# Antibody replacements against a reactive intermediate/imine deaminase

Target, a Burkholderiaceae reactive intermediate/imine deaminase: MFPIERFNTTEKLSKAVASGSFIFVSGQVPDNAAASAYDQTLEAMHKVGKYLEVAGGNSSSMLLAVLFVKDLENLEEINRAWGDWLPAGVAPARACVQATPASSQFALQVFAVGQKAIMTGDAAASD

Starting Fv, with heavy (HC) and light (LC) chains each numbered sequentially: VH: EVQLVESGAEVKKPGSSVKVSCKASGGTFGNYYISWVRQAPGQGLEWMGRINIESGETRYAQKFQGRVTITADESTSTAYMELSSLRSEDTAVYYCARENASGPGSPFFYWGQGTTVTVSS VL: QSALTQPASVSGSLGQSVTISCTGTSSDIGRYFIASWYQQHPGKAPNLMIYDDVRLSGVSNRFSGSKSGNTASLTISGLQAEDEADYYCSSLLKNGNSVFGGGTKLTVL

Co-folded model of the target and the binder:
């Protein structure tokens, strides 16, 4: 059994949970609902990246992302922000679905799964 | 576990140069920045510059531009910081610190133990 | 002078709470301010405690980070003697440089 690390845990959820090499980031919403869908997307992805890094991963080690998009009219802006945030060549498995986030003022919510970066696990071989 | 181990303490004369090493272990060396941060006795932390280990690209704080050179040897997982034209006010503890190349805010997740450099006649 | 301003010192009594501020200059900091917090005991290297509002693994839940606009705050509740240390914030500036605040000496009374 791998130990479970929990980050910013409340009674209802943890903002991130890691076990073994896997990192699960709870659904992230933007902070500024008045911002454009582009800026809201960057804001949510910056939060995802922050939790991945604290748990030992990064934006290049994301495995899965589910984007819950409130209005499909915003999809072009959301995809543009996604592409600007994501490093080249490392896109995760992605699902993008129309859904109203529980915090209905926001353009989207992002649920992500990543893994700890490759820098773990090879220390003996390098020495 | 990522560990950063710095070279030993140095005593230098004014006008000379010092070169401090920082060897990374416990993970891969690539895809990271190594920053150098110094702390004079009784003073705060001062960022000097960074190197991207994979590309070799560097960035230096304006205060040190022209005196500091940061390099890396990926084959030995070692970064180096060289400070030239030393003065007494360069007496400090010099830390190396590792940051992820892609993280917003660029936090310093791992720190070396620090290298004391003393500049005196 | 730093783009990040911290108070030089703060103090609090055992069991109380203290808050340390870190304010960025708006021209240096872009639209989205992210600060990190480090604890440094005498003779030791700094230790990353808080990344924005997220605690690092092994950091007590007595430490929390928050922000409003260009001001980040580190709050330490239930003060203990071992919390007496220097605290630094850091961030990445628009020009690509990293910077530290001037540091805050926490005294536990």
């Amino acid at each position: 059994m791998f130990p479970i690390e929990r980050f910013n845990t409340t009674e209802k959820l943890s903002k991130a949970v890691a076990s073994g090499s896997f990192i699960f980031v709870s659904g992230q919403v933007p902070d500024n609902a008045a911002a454009s869908a582009y800026d809201q997307t960057l804001e949510a992805m910056h939060k995802v990246g922050k939790y991945l890094e604290v748990a030992g991963g990064n934006s290049s080690s994301m495995l899965l992302a589910v984007l819950f998009v409130k209005d499909l009219e915003n999809l072009e802006e959301i995809n543009r922000a996604w592409g600007d945030w994501l490093p080249a060549g490392v896109a995760p498995a992605r699902a993008c679905v129309q859904a109203t986030p529980a915090s209905s003022q926001f353009a989207l919510q992002v649920f992500a799964v990543g893994q700890k970066a490759i820098m773990t696990g090879d220390a003996a071989a390098s020495d | 576990e990522v560990q950063l181990v710095e070279s030993g303490a140095e005593v230098k004369k004014p006008g000379s140069s010092v070169k401090v090493s920082c060897k990374a272990s416990g993970g891969t060396f690539g895809n990271y920045y190594i920053s150098w941060v110094r702390q004079a006795p009784g003073q705060g932390l001062e960022w000097m510059g960074r190197i991207n280990i994979e590309s070799g690209e560097t960035r230096y704080a304006q205060k040190f531009q022209g005196r500091v050179t940061i390099t890396a040897d990926e084959s030995t997982s070692t970064a180096y910081m060289e400070l030239s034209s030393l003065r007494s006010e360069d007496t400090a503890v010099y830390y190396c610190a590792r940051e992820n190349a892609s993280g917003p805010g660029s936090p310093f997740f791992y720190w070396g133990q620090g290298t004391t450099v003393t500049v005196s006649s | 002078q730093s783009a990040l301003t911290q108070p030089a010192s703060v103090s609090g009594s055992l069991g109380q709470s203290v808050t340390i501020s870190c304010t960025g200059t708006s021209s240096d900091i872009g639209r989205y301010f992210i600060a990190s917090w480090y604890q440094q005991h005498p003779g030791k290297a700094p230790n990353l405690m808080i990344y924005d509002d997220v605690r690092l693994s092994g950091v007590s839940n007595r430490f929390s980070g928050s922000k409003s606009g260009n001001t980040a705050s580190l709050t330490i509740s239930g003060l203990q003697a071992e919390d007496e240390a220097d605290y630094y914030c850091s961030s990445l500036l628009k020009n690509g440089n990293s910077v530290f605040g001037g540091g805050t000496k926490l005294t536990v009374l």

None of these antibodies has been made or assayed; all structures and outcomes are predictions.

## Round 1: HC Gly103His, LC Tyr51Gln and LC Val54Asp

Could these replacements weaken the interaction with the target? Yes, predicted binding falls sharply, so the starting design remains the parent sequence.

Originally, the HC Gly103 backbone hydrogen-bonds to target Glu53, LC Tyr51 rests against target Lys50 and Val54, and LC Val54 contacts both plus target Tyr51. The variant cannot be placed reliably. Polar side chains may suit this largely nonpolar patch poorly, but no replacement is isolated.

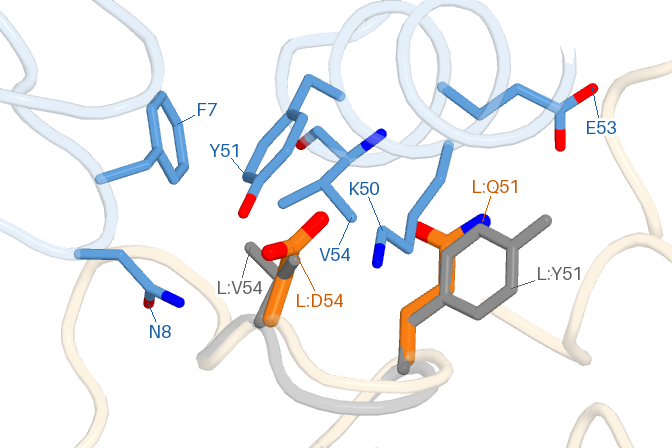
LC Tyr51Gln and Val54Asp are overlaid on the parent pose near target Lys50, Tyr51 and Val54, with old side chains gray, new ones orange and target residues blue. Only one of the repeated predictions is pictured each time, with dashes for its possible hydrogen bonds; the discussion ignores those that don't recur across predictions.

## Round 2: HC Gly27Leu, HC Ser102Asp and LC Tyr51Phe

Do these changes make a weaker binder? Not weaker, just about equivalent in the prediction, and the parent sequence stays.

The antibody docks differently. HC Leu27 meets target Gln105, HC Asp102 meets target Leu13, and LC position 51 leaves target Lys50 and Val54 for Lys47. This says little about whether phenylalanine could replace tyrosine in the original pose.

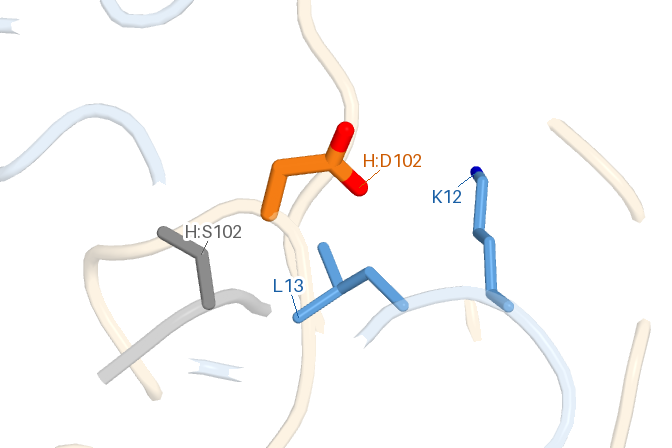
HC Ser102Asp appears near target Lys12 and Leu13, with the old binder overlaid on the new pose.

## Round 3: HC Ala101Ser and LC Ser57Tyr

What is the binding outcome of this pair? A predicted improvement, and both enter the parent sequence.

In CDR-L2, LC position 57 trades a hydrogen bond to target Glu5 for packing against target Glu5 and Phe7. HC Ser101 grazes target Glu53, where alanine has no lasting contact. The aromatic ring's broad surface plausibly helps, though either replacement could contribute.

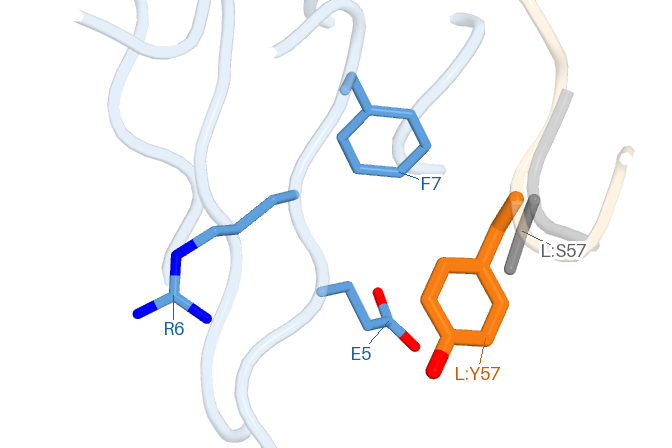
LC Ser57Tyr is shown beside target Glu5, Arg6 and Phe7.

## Round 4: LC Arg55Glu

Does this variant retain, exceed or fall short of the parent sequence's binding? It is predicted to fall short and is dropped.

LC position 55 keeps its backbone hydrogen bond to target Asn8, and glutamate adds bonding and packing there. However, the pose shifts. Among other exchanges, HC Phe29 loses target Asn58 and Ala117, while HC Asn100 gains target Asn58. The distant losses may outweigh the gains.

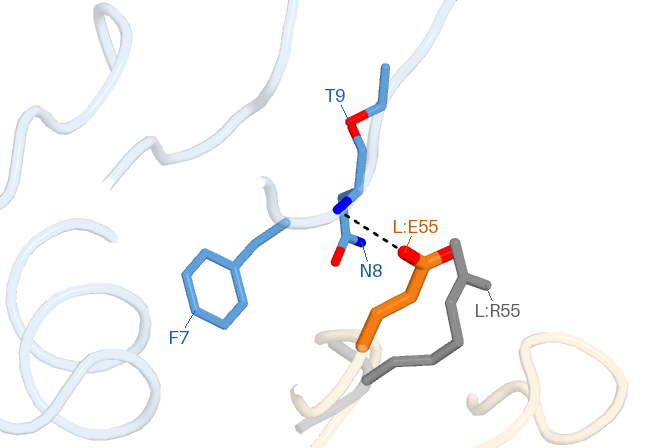
LC Arg55Glu is shown with target Phe7, Asn8 and Thr9.

## Round 5: LC Tyr51Glu

Is this replacement likely to hurt the interaction? Yes, it is expected to hurt badly, and tyrosine stays.

This framework tyrosine lies against target Lys50 and Val54; with glutamate, no dependable pose emerges. Although an acid might pair with lysine, the site seems to need a ring covering the lysine's hydrocarbon stem and the valine.

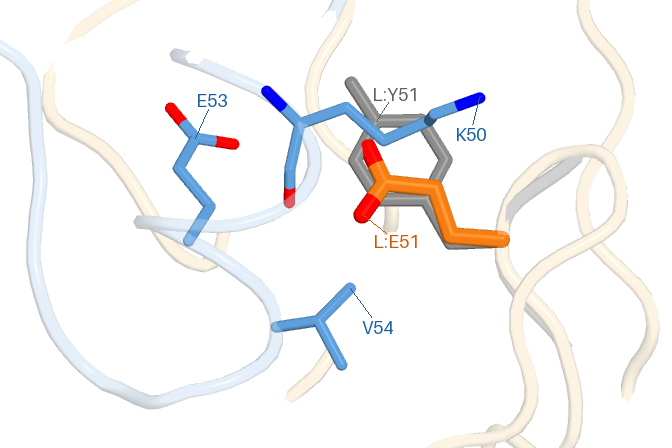
LC Tyr51Glu is overlaid on the parent pose near target Lys50, Glu53 and Val54.

## Round 6: LC Val54Glu and LC Arg55Lys

Relative to the parent sequence, is this variant tighter or looser? Far looser, as modelled, so neither change is kept.

LC Val54 nestles among target Asn8, Lys50, Tyr51 and Val54, while LC Arg55 bonds to target Asn8 through its backbone. The variant's placement is uncertain. Lysine preserves arginine's charge, making the acid in valine's snug site the likelier, though unproven, cause.

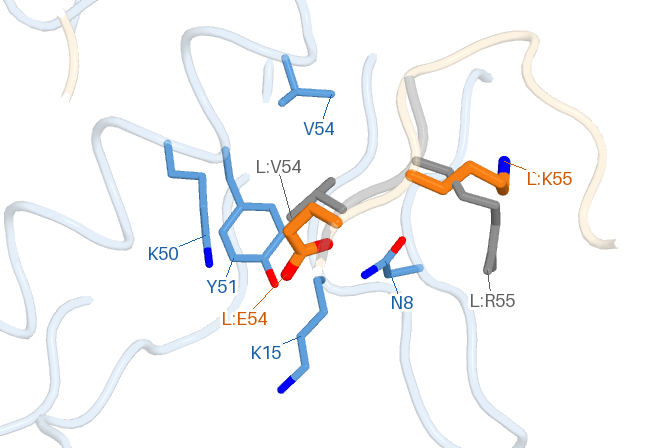
LC Val54Glu and Arg55Lys are overlaid on the parent pose near target Asn8, Lys50, Tyr51 and Val54.

## Round 7: HC Ser101Arg and HC Ser102Asn

Could this pair weaken the interaction? Unlikely; predicted binding stays similar, and the parent sequence stands.

In CDR-H3, HC Ser102 hydrogen-bonds to target Glu53 and the target Ser59 backbone, whereas asparagine only brushes them. HC Arg101 loses serine's faint contact with target Glu53. The contacts do not explain why these losses are tolerated.

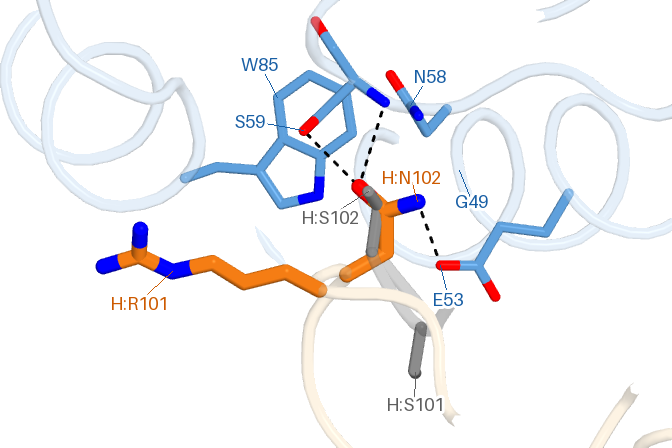
HC Ser101Arg and Ser102Asn are shown near target Glu53, Asn58 and Ser59.

## Round 8: HC Ser55Asp and LC Tyr57Ser

Do these replacements make a weaker binder? Yes, a much weaker one by prediction, and both are discarded.

No reliable pose is found. Serine removes the LC ring lying against target Glu5 and Phe7, while HC Ser55 has no stable contact to lose. Lost packing may matter, but the starting design docks with LC Ser57, so the added charge may share responsibility.

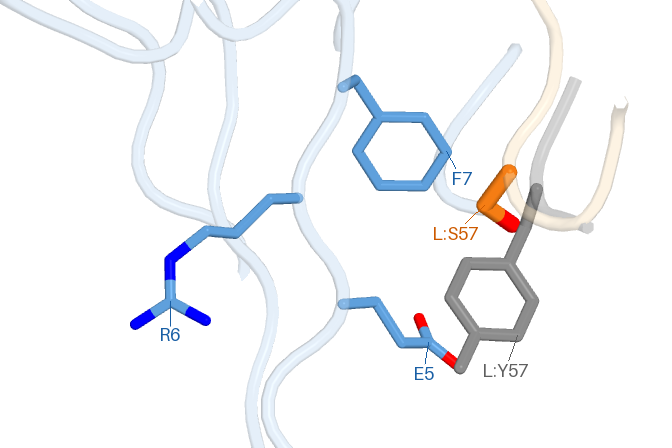
LC Tyr57Ser is overlaid on the parent pose beside target Glu5, Arg6 and Phe7.

## Round 9: HC Ser101Pro, HC Pro107Leu and LC Ser98Asp

What do these changes do to binding? No meaningful shift is predicted, and none is carried forward.

HC Leu107 gains packing against target Glu53, while HC Pro101 and LC Asp98 make no lasting contact. The pose shifts, LC Tyr32 replaces HC Pro104 against target His46, and HC Phe29 loses its bond to target Asn58. Gains and losses may cancel.

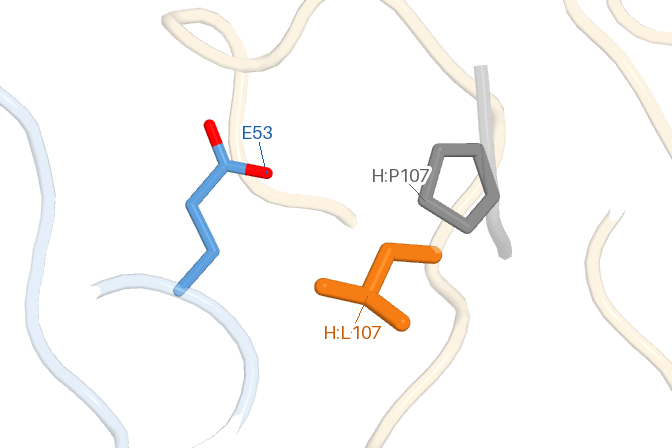
HC Pro107Leu is shown beside target Glu53.

## Round 10: HC Gly26Thr

Does this variant exceed, retain or fall short of the parent sequence's binding? It retains it in the prediction, and glycine stays.

This CDR-H1 position skims target Met119 and Gly121 before, and target Ile118 and Met119 after. Such glancing contacts probably contribute little.

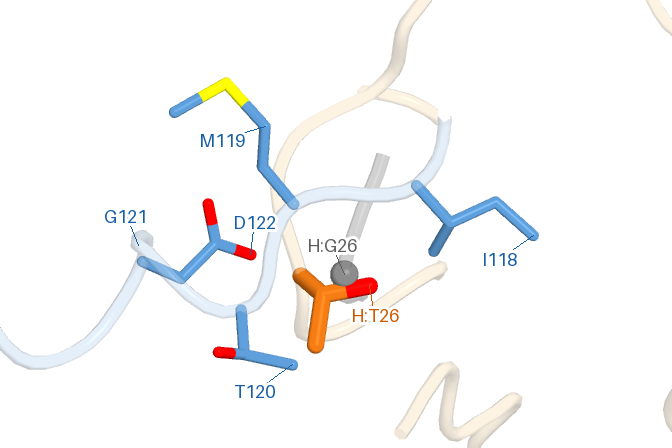
HC Gly26Thr is shown near target Ile118, Met119 and Gly121.

## Round 11: LC Leu56Trp

Is tryptophan here likely to harm the interaction? Yes, the computed loss is large, so leucine remains.

LC Leu56 sits against target Val54, and the variant has no trustworthy pose. Both side chains are hydrophobic, which suggests that tryptophan's bulk or shape is the problem.

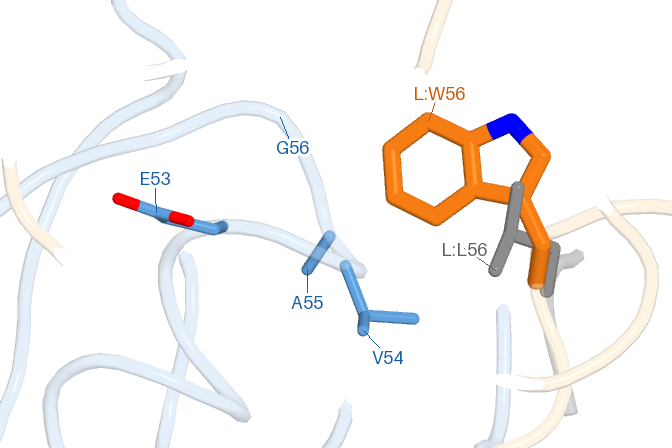
LC Leu56Trp is overlaid on the parent pose near target Glu53, Val54 and Ala55.

## Round 12: LC Asp53Asn and LC Leu56Ile

Is this variant tighter or looser than the parent sequence? It is predicted to be much looser and is set aside.

LC Asp53 forms a salt bridge with target Lys50 and a backbone hydrogen bond to target Asn8, while LC Leu56 contacts target Val54. The variant cannot be docked with confidence. Asparagine removes the charge and isoleucine moves a branch toward the backbone; either could be costly.

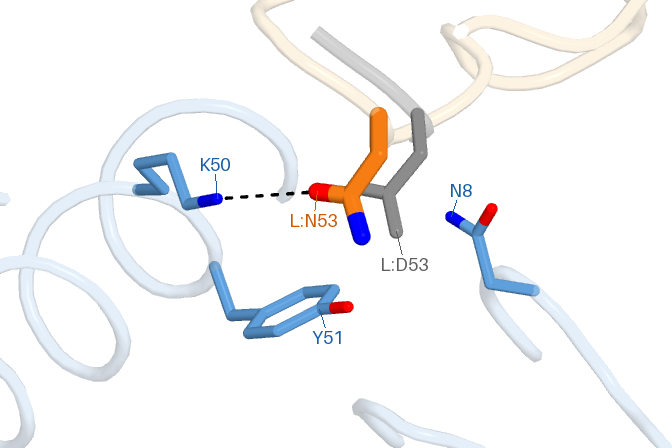
LC Asp53Asn is shown with target Asn8, Lys50 and Tyr51.

## Round 13: HC Gly103Lys

Could this replacement weaken the interaction? Unlikely; it is predicted to strengthen it, and joins the parent sequence.

Glycine's backbone bond to target Glu53 gives way to a hydrogen bond from lysine to the target Trp85 backbone. HC Asn100 also gains a bond to target Asn58, while HC Pro104 loses target His46. Lysine's long reach probably helps by delivering a donor to a new partner.

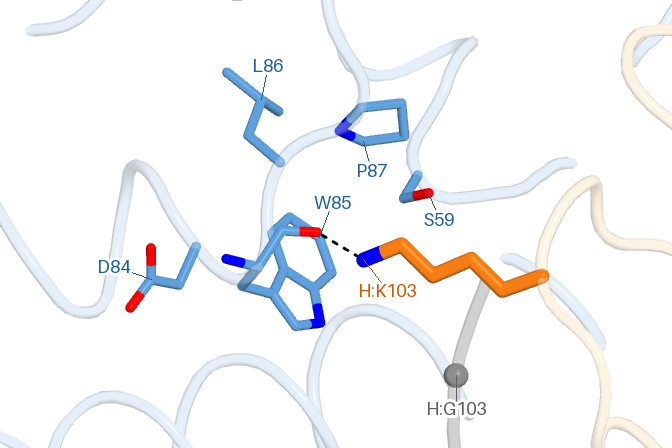
HC Gly103Lys appears near target Trp85 and Pro87, with the old binder overlaid on the new pose.

## Round 14: HC Ser106Leu and HC Phe109Leu

What is the binding outcome of these leucines? A predicted reduction, so neither is adopted.

HC Phe109 presses against target Glu53 and Val54, which leucine scarcely reaches. HC position 106 grazes target Glu53 either way. The pose shifts, adding hydrogen bonds to target Gly56 and Glu53 but losing one to target Asn58, along with HC Phe29's packing against target Ser61 and Ala117. Losing the ring is a plausible cause, though not isolated.

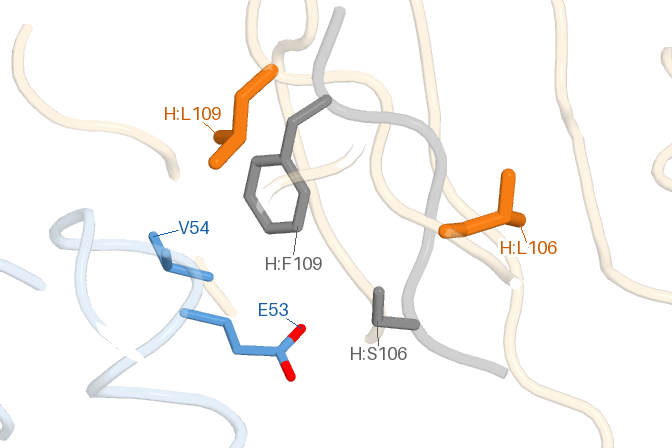
HC Ser106Leu and Phe109Leu are shown beside target Glu53 and Val54.

## Round 15: HC Gly27Ser, HC Ile53Arg and LC Ile34Tyr

Are these replacements likely to hurt the interaction? No, they are expected to help, and all are kept.

In CDR-L1, LC Tyr34 packs against target His46, where isoleucine has no lasting contact. HC position 27 still only brushes the target, and HC position 53 remains without a steady partner. Packing at target Ser61 and Glu53 is lost from HC Phe29 and LC Tyr51, respectively. The new aromatic contact may explain the gain, but the credit belongs to the set.

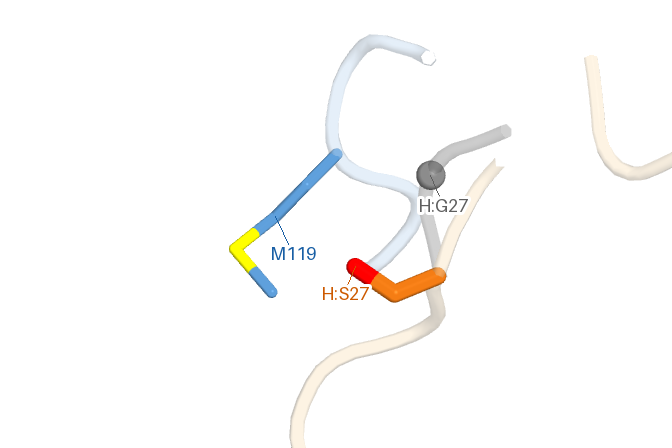
HC Gly27Ser is shown near target Met119.

## What this target wants from a binder

The best design comes from round 15 and is predicted to bind far better than the start. It carries HC Gly27Ser, Ile53Arg, Ala101Ser and Gly103Lys, with LC Ile34Tyr and Ser57Tyr.

Its sequence: VH: EVQLVESGAEVKKPGSSVKVSCKASGSTFGNYYISWVRQAPGQGLEWMGRINRESGETRYAQKFQGRVTITADESTSTAYMELSSLRSEDTAVYYCARENSSKPGSPFFYWGQGTTVTVSS VL: QSALTQPASVSGSLGQSVTISCTGTSSDIGRYFYASWYQQHPGKAPNLMIYDDVRLYGVSNRFSGSKSGNTASLTISGLQAEDEADYYCSSLLKNGNSVFGGGTKLTVL

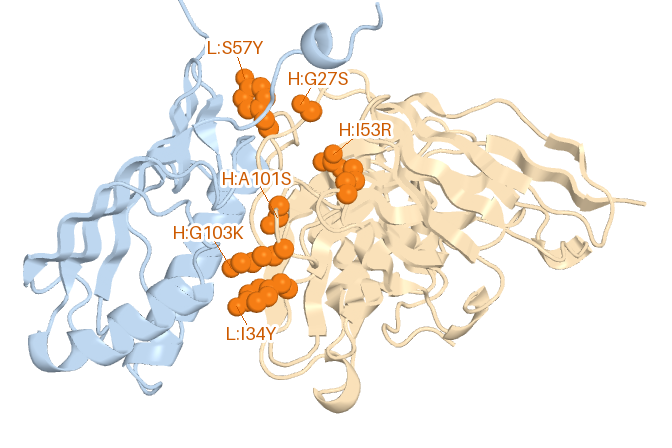
The whole complex shows the target in pale blue, the binder in pale orange and side chains differing from the start as orange spheres.

The predictions favor preserving the light chain's fit around Lys50 and Val54 of the target helix: aromatic LC Tyr51, hydrophobic LC Val54 and Leu56, and acidic LC Asp52 and Asp53 paired with the lysine. Farther out, the favored design places LC Tyr57 against target Glu5 and Phe7, LC Tyr34 against target His46, and LC Arg31 in a salt bridge with target Asp39.

On the heavy chain, it has aromatic HC Phe109 on the same helix, HC Phe29 at target Ala117, small polar HC Ser101 and Ser106 bonding to target Glu53, and a long donor, HC Lys103, reaching target Trp85.

The predictions disfavor glutamate at LC positions 51 and 55 and tryptophan at LC position 56. Less certainly, since these come with other replacements, they argue against an acid at LC position 54 and against removing LC Asp53, LC Tyr57 or HC Phe109.